Designing a Minibinder for a MerR Family Regulator

An exposed β-strand poses a double chemical problem: its backbone needs hydrogen-bonding partners, while the greasy and charged side chains around it need matching surfaces. Such a site was presented by a MerR family DNA-binding transcriptional regulator from Fusobacteriales, possibly a single domain of that protein. All structures and binding effects described here were computed and would need confirmation by experiment.

Target sequence: MYTPKEFSELVNRSVNTLQRWDRTGILIAHRTPTNRRYYTLEDYNKVMGIEVTQNKVYEVIIYVRVSNNNQKDDLQNQIKFLRDYANAKGYIVLEVITDKGK

Starting 92-residue minibinder: SPLEPARRLRAAVARARARGLGVRVAPLPADASEEEREERMRRADENPRAFPPGDLASYSPPMRRVFREIRENARDGPVPVLVTDAGSPPSQ

Structure prediction before any mutation:
Amino acid sequence: MYTPKEFSELVNRSVNTLQRWDRTGILIAHRTPTNRRYYTLEDYNKVMGIEVTQNKVYEVIIYVRVSNNNQKDDLQNQIKFLRDYANAKGYIVLEVITDKGK
Amino acid sequence: SPLEPARRLRAAVARARARGLGVRVAPLPADASEEEREERMRRADENPRAFPPGDLASYSPPMRRVFREIRENARDGPVPVLVTDAGSPPSQ
Repeated sequence: MYTPKEFSELVNRSVNTLQRWDRTGILIAHRTPTNRRYYTLEDYNKVMGIEVTQNKVYEVIIYVRVSNNNQKDDLQNQIKFLRDYANAKGYIVLEVITDKGK
Repeated sequence: SPLEPARRLRAAVARARARGLGVRVAPLPADASEEEREERMRRADENPRAFPPGDLASYSPPMRRVFREIRENARDGPVPVLVTDAGSPPSQ
């Protein structure tokens, strides 16, 4: 049995996130007779199933914008930088979206 | 059109969430030095509230709306979008 604070540290989420999950039905907290929230080992296993999917593969979307004075070298430099950043972090780039300013 | 990048971003973020992704946002100025870019990307990973980008007024209205929707839906969780925080390329 875990308090919200203990469980938040266990699953590496904020207490606010746990309260939102309870409110939205993603993970409904158990209640003591005094209406205090608590979590069980079964709840940990539920979160770890979701977490295993998320924690093993991080996918990102790169968004860059160019100005009205379009400089394609700047656009490519930004894309390359963000791809290099994603690679260094182990992220997979799903999509690169470019936008024209103004 | 200014609507097309916004539609693409919303759709891509929805796909990422459907696959159970969690990714941190990295706000970055377009004209930052390489060292500053790396430091700000690291800080963005540590502070997910750095999304949306700081100069939001420089984005089109549909883009501003999508950025806000992404942050609101992510709440305390990661946001699967890497974006510069300058809002505009330095070539102006």

The binder's second strand initially paired with target Ile61 and Tyr63. Its first helix lay against target Glu95, Ile97 and Asp99, and its second against target Phe81, Tyr85 and Lys89. All mutations were in the binder, and each variant was compared with the baseline, the best design up to that point.

1. The L28M/S58L/A74L variant was predicted to perform far worse than the baseline. No reliable binding arrangement emerged. Binder Leu28 had rested against target Phe81, loop residue Ser58 had hydrogen-bonded to target Arg65, and Ala74 had lacked a stable contact. Removing the serine hydroxyl was one plausible cause.

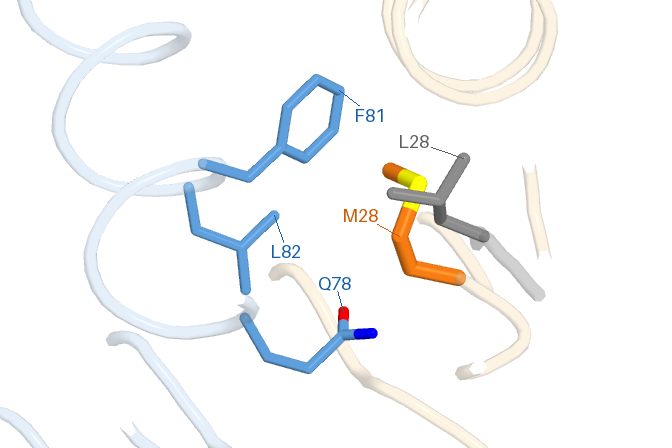
L28M laid onto the earlier pose near target Gln78, Phe81 and Leu82, with the old side chain gray, the new one orange and target residues blue. Throughout, dashed lines are the polar contacts of just the one model drawn; a bond that most other predictions lack is treated as absent in the text.

2. Under A30W/D31N/R75G, predicted affinity held roughly steady. The binder shifted, but loop residue Trp30 only grazed target Asp74 and Asn77, much as alanine had grazed Gln78. Binder Asn31 and Gly75 made no lasting contact. These peripheral mutations were not retained.

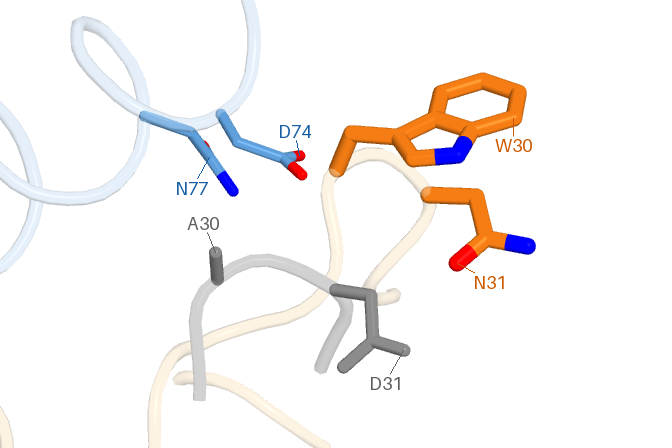
A30W and D31N near target Asp74 and Asn77, with the old binder laid onto the new pose.

3. With R15E/Y59W/R75Y, the binder was expected to be a much looser partner. No dependable complex was obtained. Binder Arg15 had formed a salt bridge with target Glu95, so charge reversal may have introduced repulsion. Tryptophan may also have fitted poorly where binder Tyr59 had met target Tyr63 and Arg65.

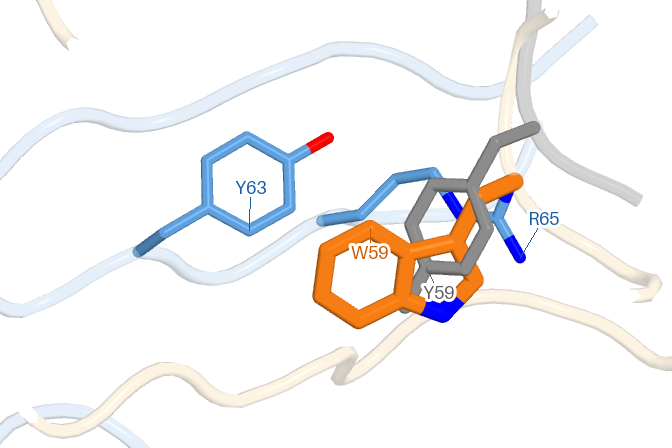
Y59W laid onto the earlier pose beside target Tyr63 and Arg65.

4. The R37L/G87S variant outperformed the baseline in the prediction and replaced it. In the second helix, binder Arg37 had touched target Phe81; leucine reached Tyr85 as well, plausibly suiting this aromatic patch. Loop residue Ser87 met target Val66 and Ser67. The binder also repositioned, gaining a salt bridge from Glu38 to target Lys89, so credit could not be divided.

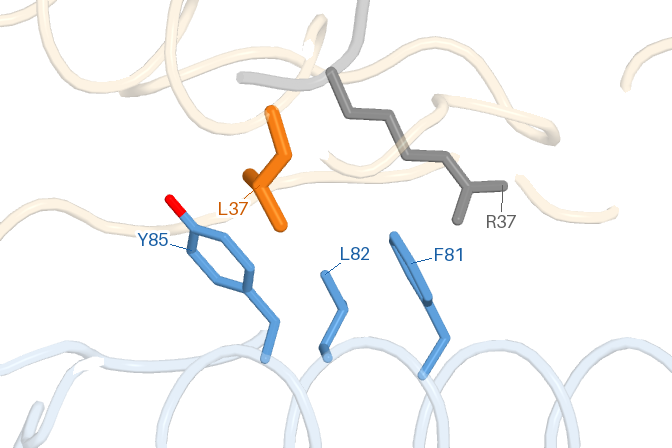
R37L beside target Phe81, Leu82 and Tyr85, with the old binder laid onto the new pose.

5. Under P29N/M63F/V83S, computed affinity fell sharply. Binder Phe63 extended methionine's contact with target Tyr63 to Ile97 and Asp99, Ser83 still touched Tyr63, and Asn29 remained peripheral. However, the binder moved, and its Thr84 lost backbone pairing with target Tyr63. Disturbed strand pairing may have outweighed the added surface.

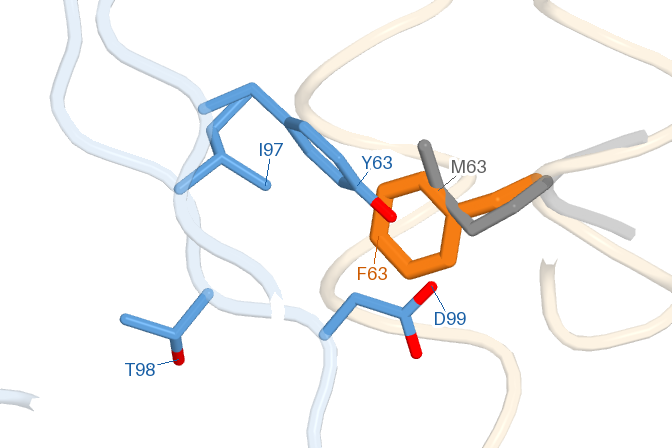
M63F near target Tyr63, Ile97 and Asp99, with the old binder laid onto the new pose.

6. Introducing E38D/P80F/T84S gave a tighter predicted partner and a new baseline. Binder Asp38 kept the salt bridge to target Lys89 and added a hydrogen bond to Tyr85. In the second strand, Phe80 supplied the backbone NH that proline lacks and paired with target Glu59, while Ser84 hydrogen-bonded to target Gln78. Any of these could have contributed.

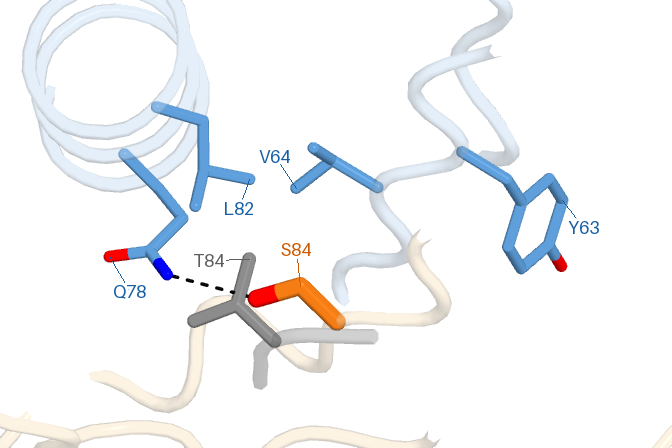
T84S among target Tyr63, Val64, Gln78 and Leu82.

7. The R15F/F80N variant was modelled as performing worse than the baseline. Binder Phe15 could not continue the salt bridge with target Glu95. Binder Asn80 preserved backbone pairing but lost the ring's contact with target Tyr58. Either side-chain loss could have been responsible.

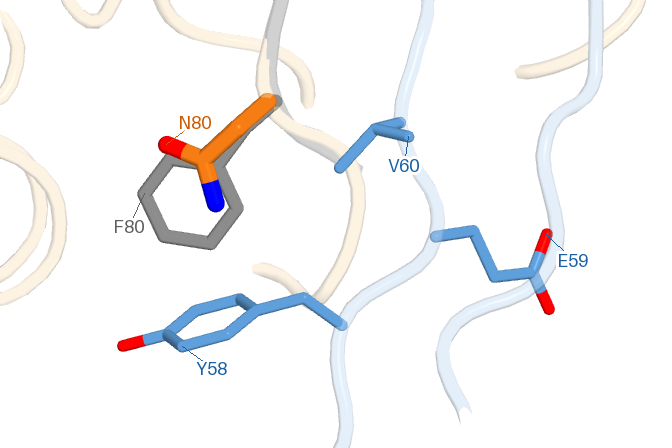
F80N beside target Tyr58, Glu59 and Val60, with the old binder laid onto the new pose.

8. Under L21K/S33T/A57S, expected affinity was essentially unchanged, and the baseline stood. Binder Lys21 formed a salt bridge with target Glu59, which leucine had only brushed, while Thr33 and Ser57 made no stable contact. An exposed ion pair may barely repay the cost of displacing water.

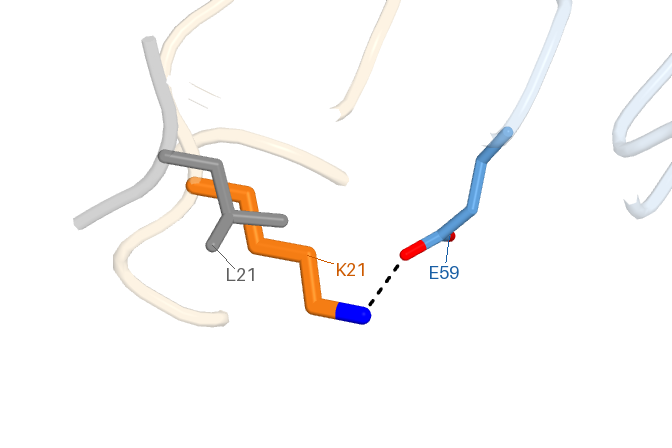
L21K beside target Glu59.

9. With L37E/D38M/P78A, the binder became a looser predicted partner. Its Glu37 took over the salt bridge to target Lys89 but abandoned Phe81, Leu82 and Tyr85, while Met38 gave up aspartate's polar bonds. Binder Ala78 kept its backbone bond to target Glu59. Relocating the charge apparently did not compensate for these losses.

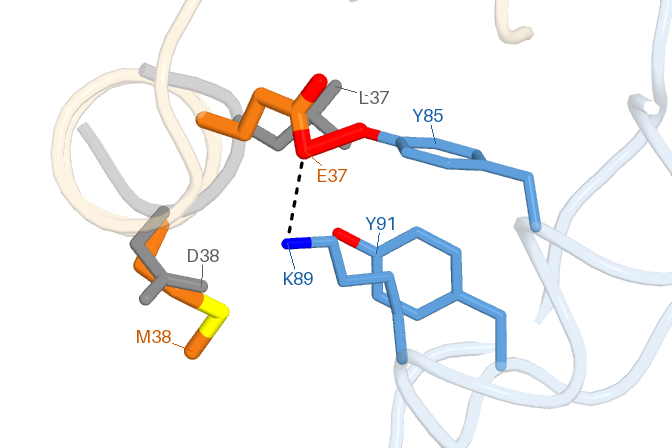
L37E and D38M near target Tyr85, Lys89 and Tyr91, with the old binder laid onto the new pose.

10. The M41Q/D45L/S87G variant fell below the baseline in predicted performance. In the second helix, binder Gln41 kept methionine's contact with target Tyr91 but lost Tyr58. Binder Leu45 met Tyr58 at the expense of polar bonds to target Arg20 and Lys56, a possibly costly exchange. Gly87, like the serine before it, only skimmed the target.

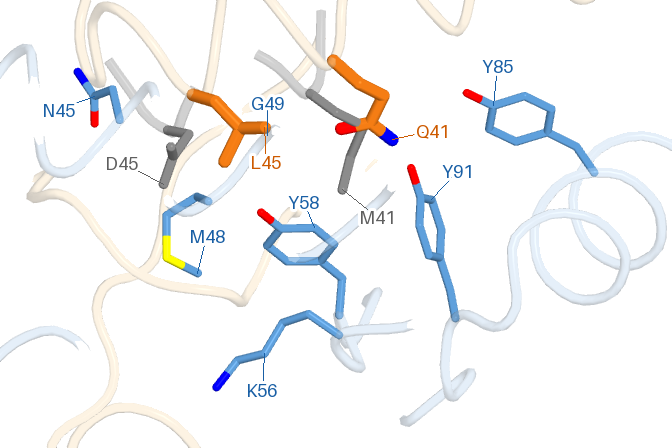
D45L and M41Q near target Lys56, Tyr58, Tyr85 and Tyr91.

11. Under S1G/R10A/S88A, modelled affinity stayed about level, and nothing was carried forward. Binder positions 1 and 10 lay outside the interface. Loop residue Ala88 lost serine's hydrogen bond to target Asp74, suggesting that this bond contributed little.

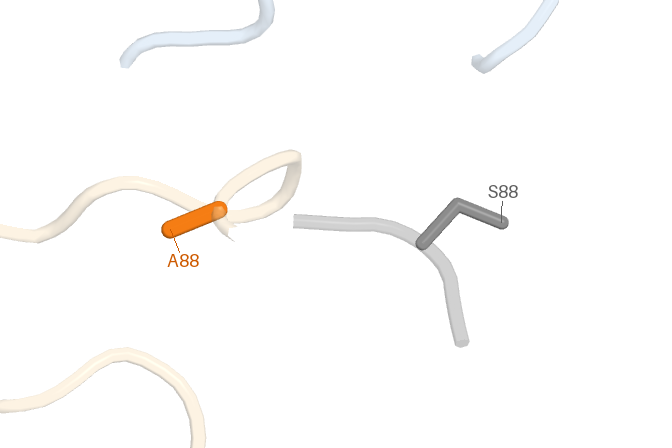
S88A, with the old binder laid onto the new pose and no target residue close enough to draw.

12. Engineering in L3D/L21K/A26V produced a tighter predicted partner, which became the baseline. Binder Lys21 again paired with target Glu59, and Val79 gained contact with target Leu94. Both had also occurred in variant 8 without benefit, and neither Asp3 nor Val26 stably touched the target, so the contacts did not explain the gain.

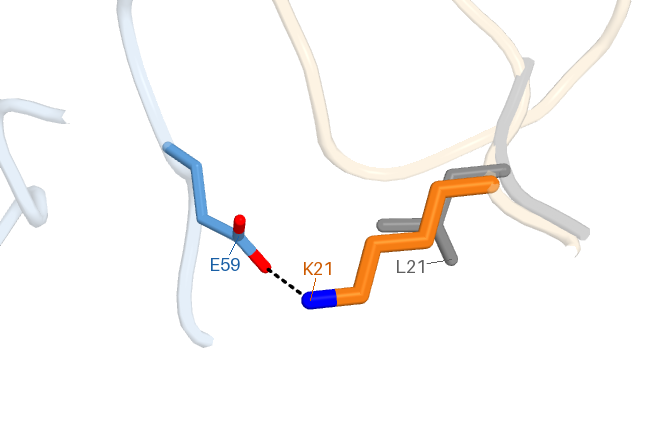
L21K next to target Glu59.

13. The V13I/V79I/L82F variant was computed to perform worse than the baseline. Binder Ile13 remained marginal. In the second strand, Ile79 lost valine's contact with target Ile61, although Phe82 newly reached target Ile62 and Tyr85. Binder Leu37 also parted from target Phe81, so the added bulk may have displaced useful contacts.

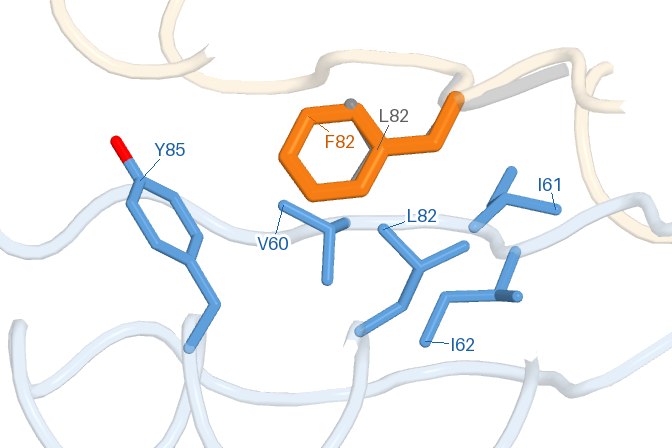
L82F among target Val60, Ile62 and Tyr85, with the old binder laid onto the new pose.

14. Under D38E/F80P, predicted affinity went down. Binder Glu38 retained the bonds to target Tyr85 and Lys89. Pro80, however, lost the contact with target Tyr58 and the backbone bond to Glu59, as did binder Pro78 with Glu59. A shortened strand pairing was the likelier explanation.

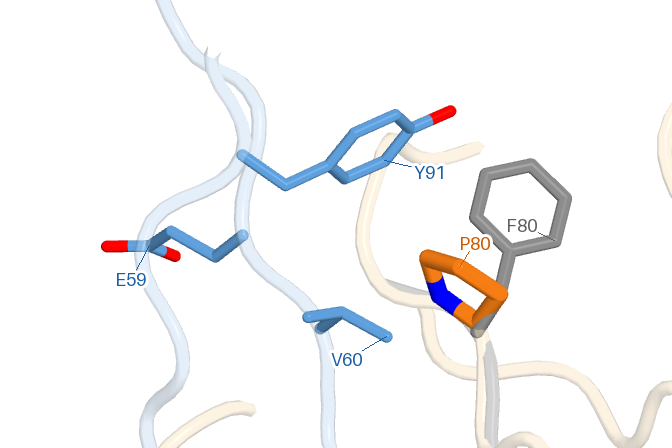
F80P near target Glu59, Val60 and Tyr91, with the old binder laid onto the new pose.

15. With L9K/A86T/S87A, the target was expected to find a looser partner. In the first helix, binder Lys9 lost leucine's hydrophobic contact with target Ile97, and Arg8 lost its salt bridge to target Glu95 as the binder shifted. Loop residue Thr86 added a hydrogen bond to the backbone of target Arg65, but Ala87 forfeited those to Ser67.

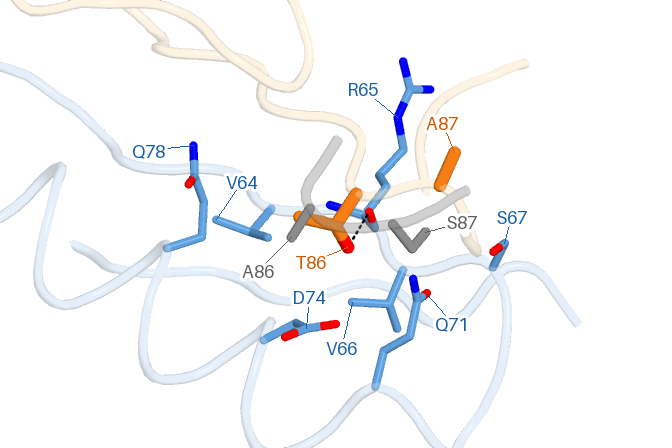
A86T and S87A near target Arg65, Val66, Ser67 and Gln78.

16. The P5L/V81D/P90I variant fared far worse than the baseline in the prediction. Binder Leu5 still met target Asp99, and Ile90 stayed clear of the interface. Asp81 largely lost valine's contact with target Ile61, and neighbouring Pro78 lost its backbone bond to target Glu59. Aspartate, a poor strand former, probably sat badly against this hydrophobic surface.

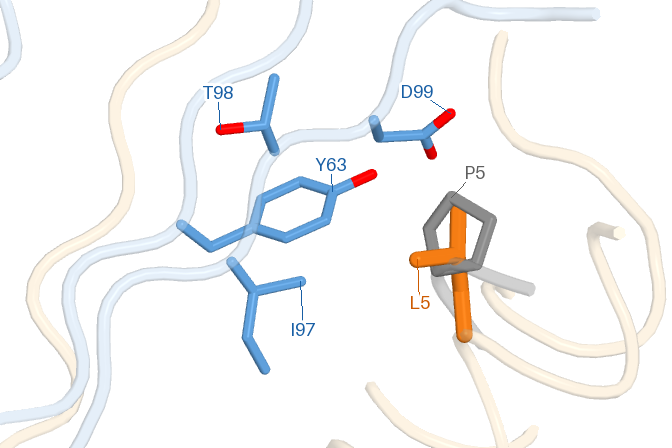
P5L near target Tyr63, Ile97, Thr98 and Asp99.

17. Under A86I/S87G/Q92E, computed affinity barely moved, and the baseline was kept. Binder Ile86 extended alanine's contacts to target Val64, Val66 and Asp74. Gly87 traded hydrogen bonds to target Ser67 for a backbone bond to Gln71, and Glu92 stayed unengaged. Gains and losses may have cancelled.

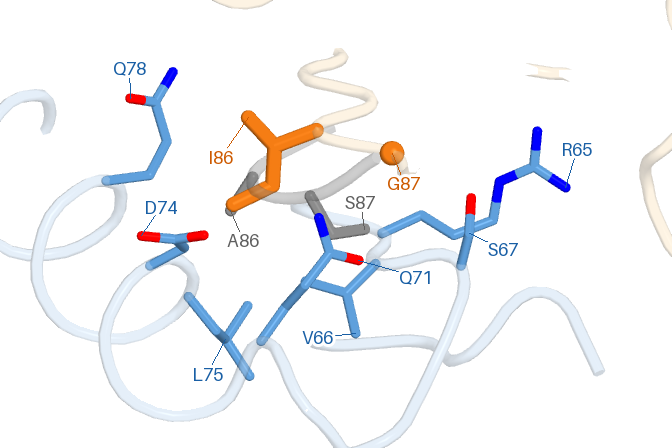
A86I and S87G near target Val66, Ser67, Gln71 and Asp74, with the old binder laid onto the new pose.

18. Introducing Y59R/F80Y/S87A made the binder a looser predicted partner. Its Arg59 still touched target Tyr63 but brought positive charge close to Arg65, while Ala87 again lost the bonds to target Ser67. Binder Tyr80 preserved phenylalanine's contacts, making it the least likely cause.

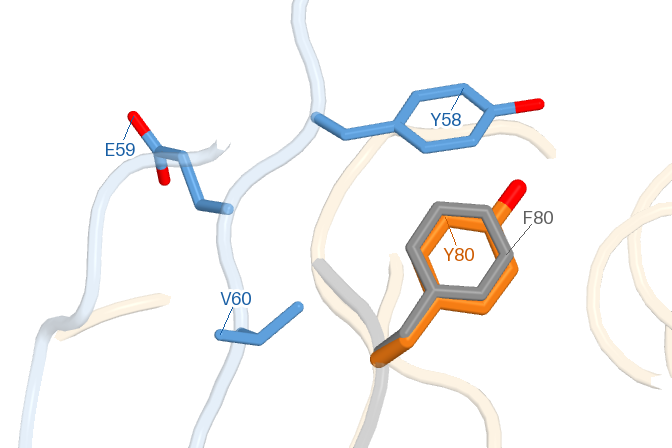
F80Y beside target Tyr58, Glu59 and Val60.

19. The R8N/R19Y/L37F variant was predicted to perform far below the baseline. Binder Asn8 exchanged arginine's contacts with target Glu95, Val96 and Ile97 for bonds to Thr98 and Asp99, and Tyr19 made no stable contact. Binder Phe37 met target Leu82 and Tyr85 but left Phe81. The binder shifted, suggesting that both helices had lost their seating.

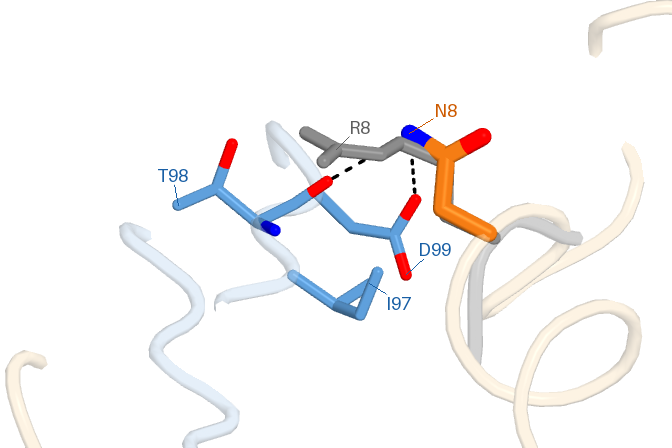
R8N near target Ile97, Thr98 and Asp99, with the old binder laid onto the new pose.

The best design overall was variant 12, carrying L3D/L21K/A26V/R37L/E38D/P80F/T84S/G87S. It was predicted to bind far better than the starting design, with a confidently modelled interface.

Final sequence: SPDEPARRLRAAVARARARGKGVRVVPLPADASEEELDERMRRADENPRAFPPGDLASYSPPMRRVFREIRENARDGPVFVLVSDASSPPSQ

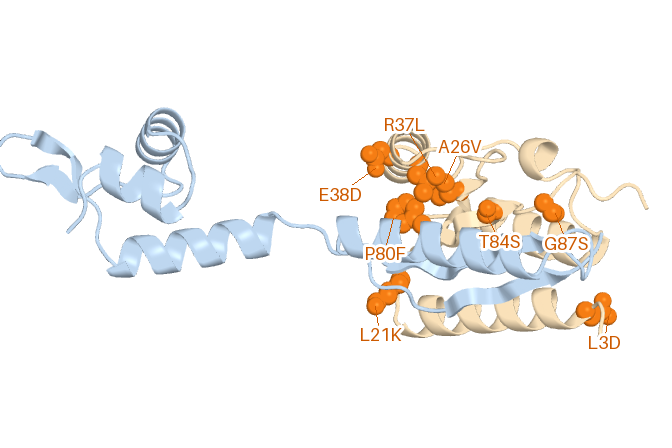
The final complex, with the target pale blue, the binder pale orange and side chains that differ from the start as orange spheres.

Although no mutation was tested alone, the predictions favored a binder whose positions 78 to 86 paired with the target backbone from Glu59 to Arg65. That segment was best served by valine at 79 and 81 against target Ile61, a ring at 80 against Tyr58, and serine at 84 near Gln78. In the binder's first helix, they favored arginine at 8 and 15 for target Glu95 and leucine at 9 for Ile97. In the second, they favored leucine at 37 against target Phe81 and Tyr85, with an acid at 38 for Lys89. Binder Ser58 and Tyr59 suited target Arg65, and Ser87 suited Ser67, though glycine was tolerated there alongside Ile86. The predictions argued against proline at binder position 80, charges at hydrophobic positions 9, 37 and 81, like charges facing target Arg65 or Glu95, and extra bulk that displaced existing contacts.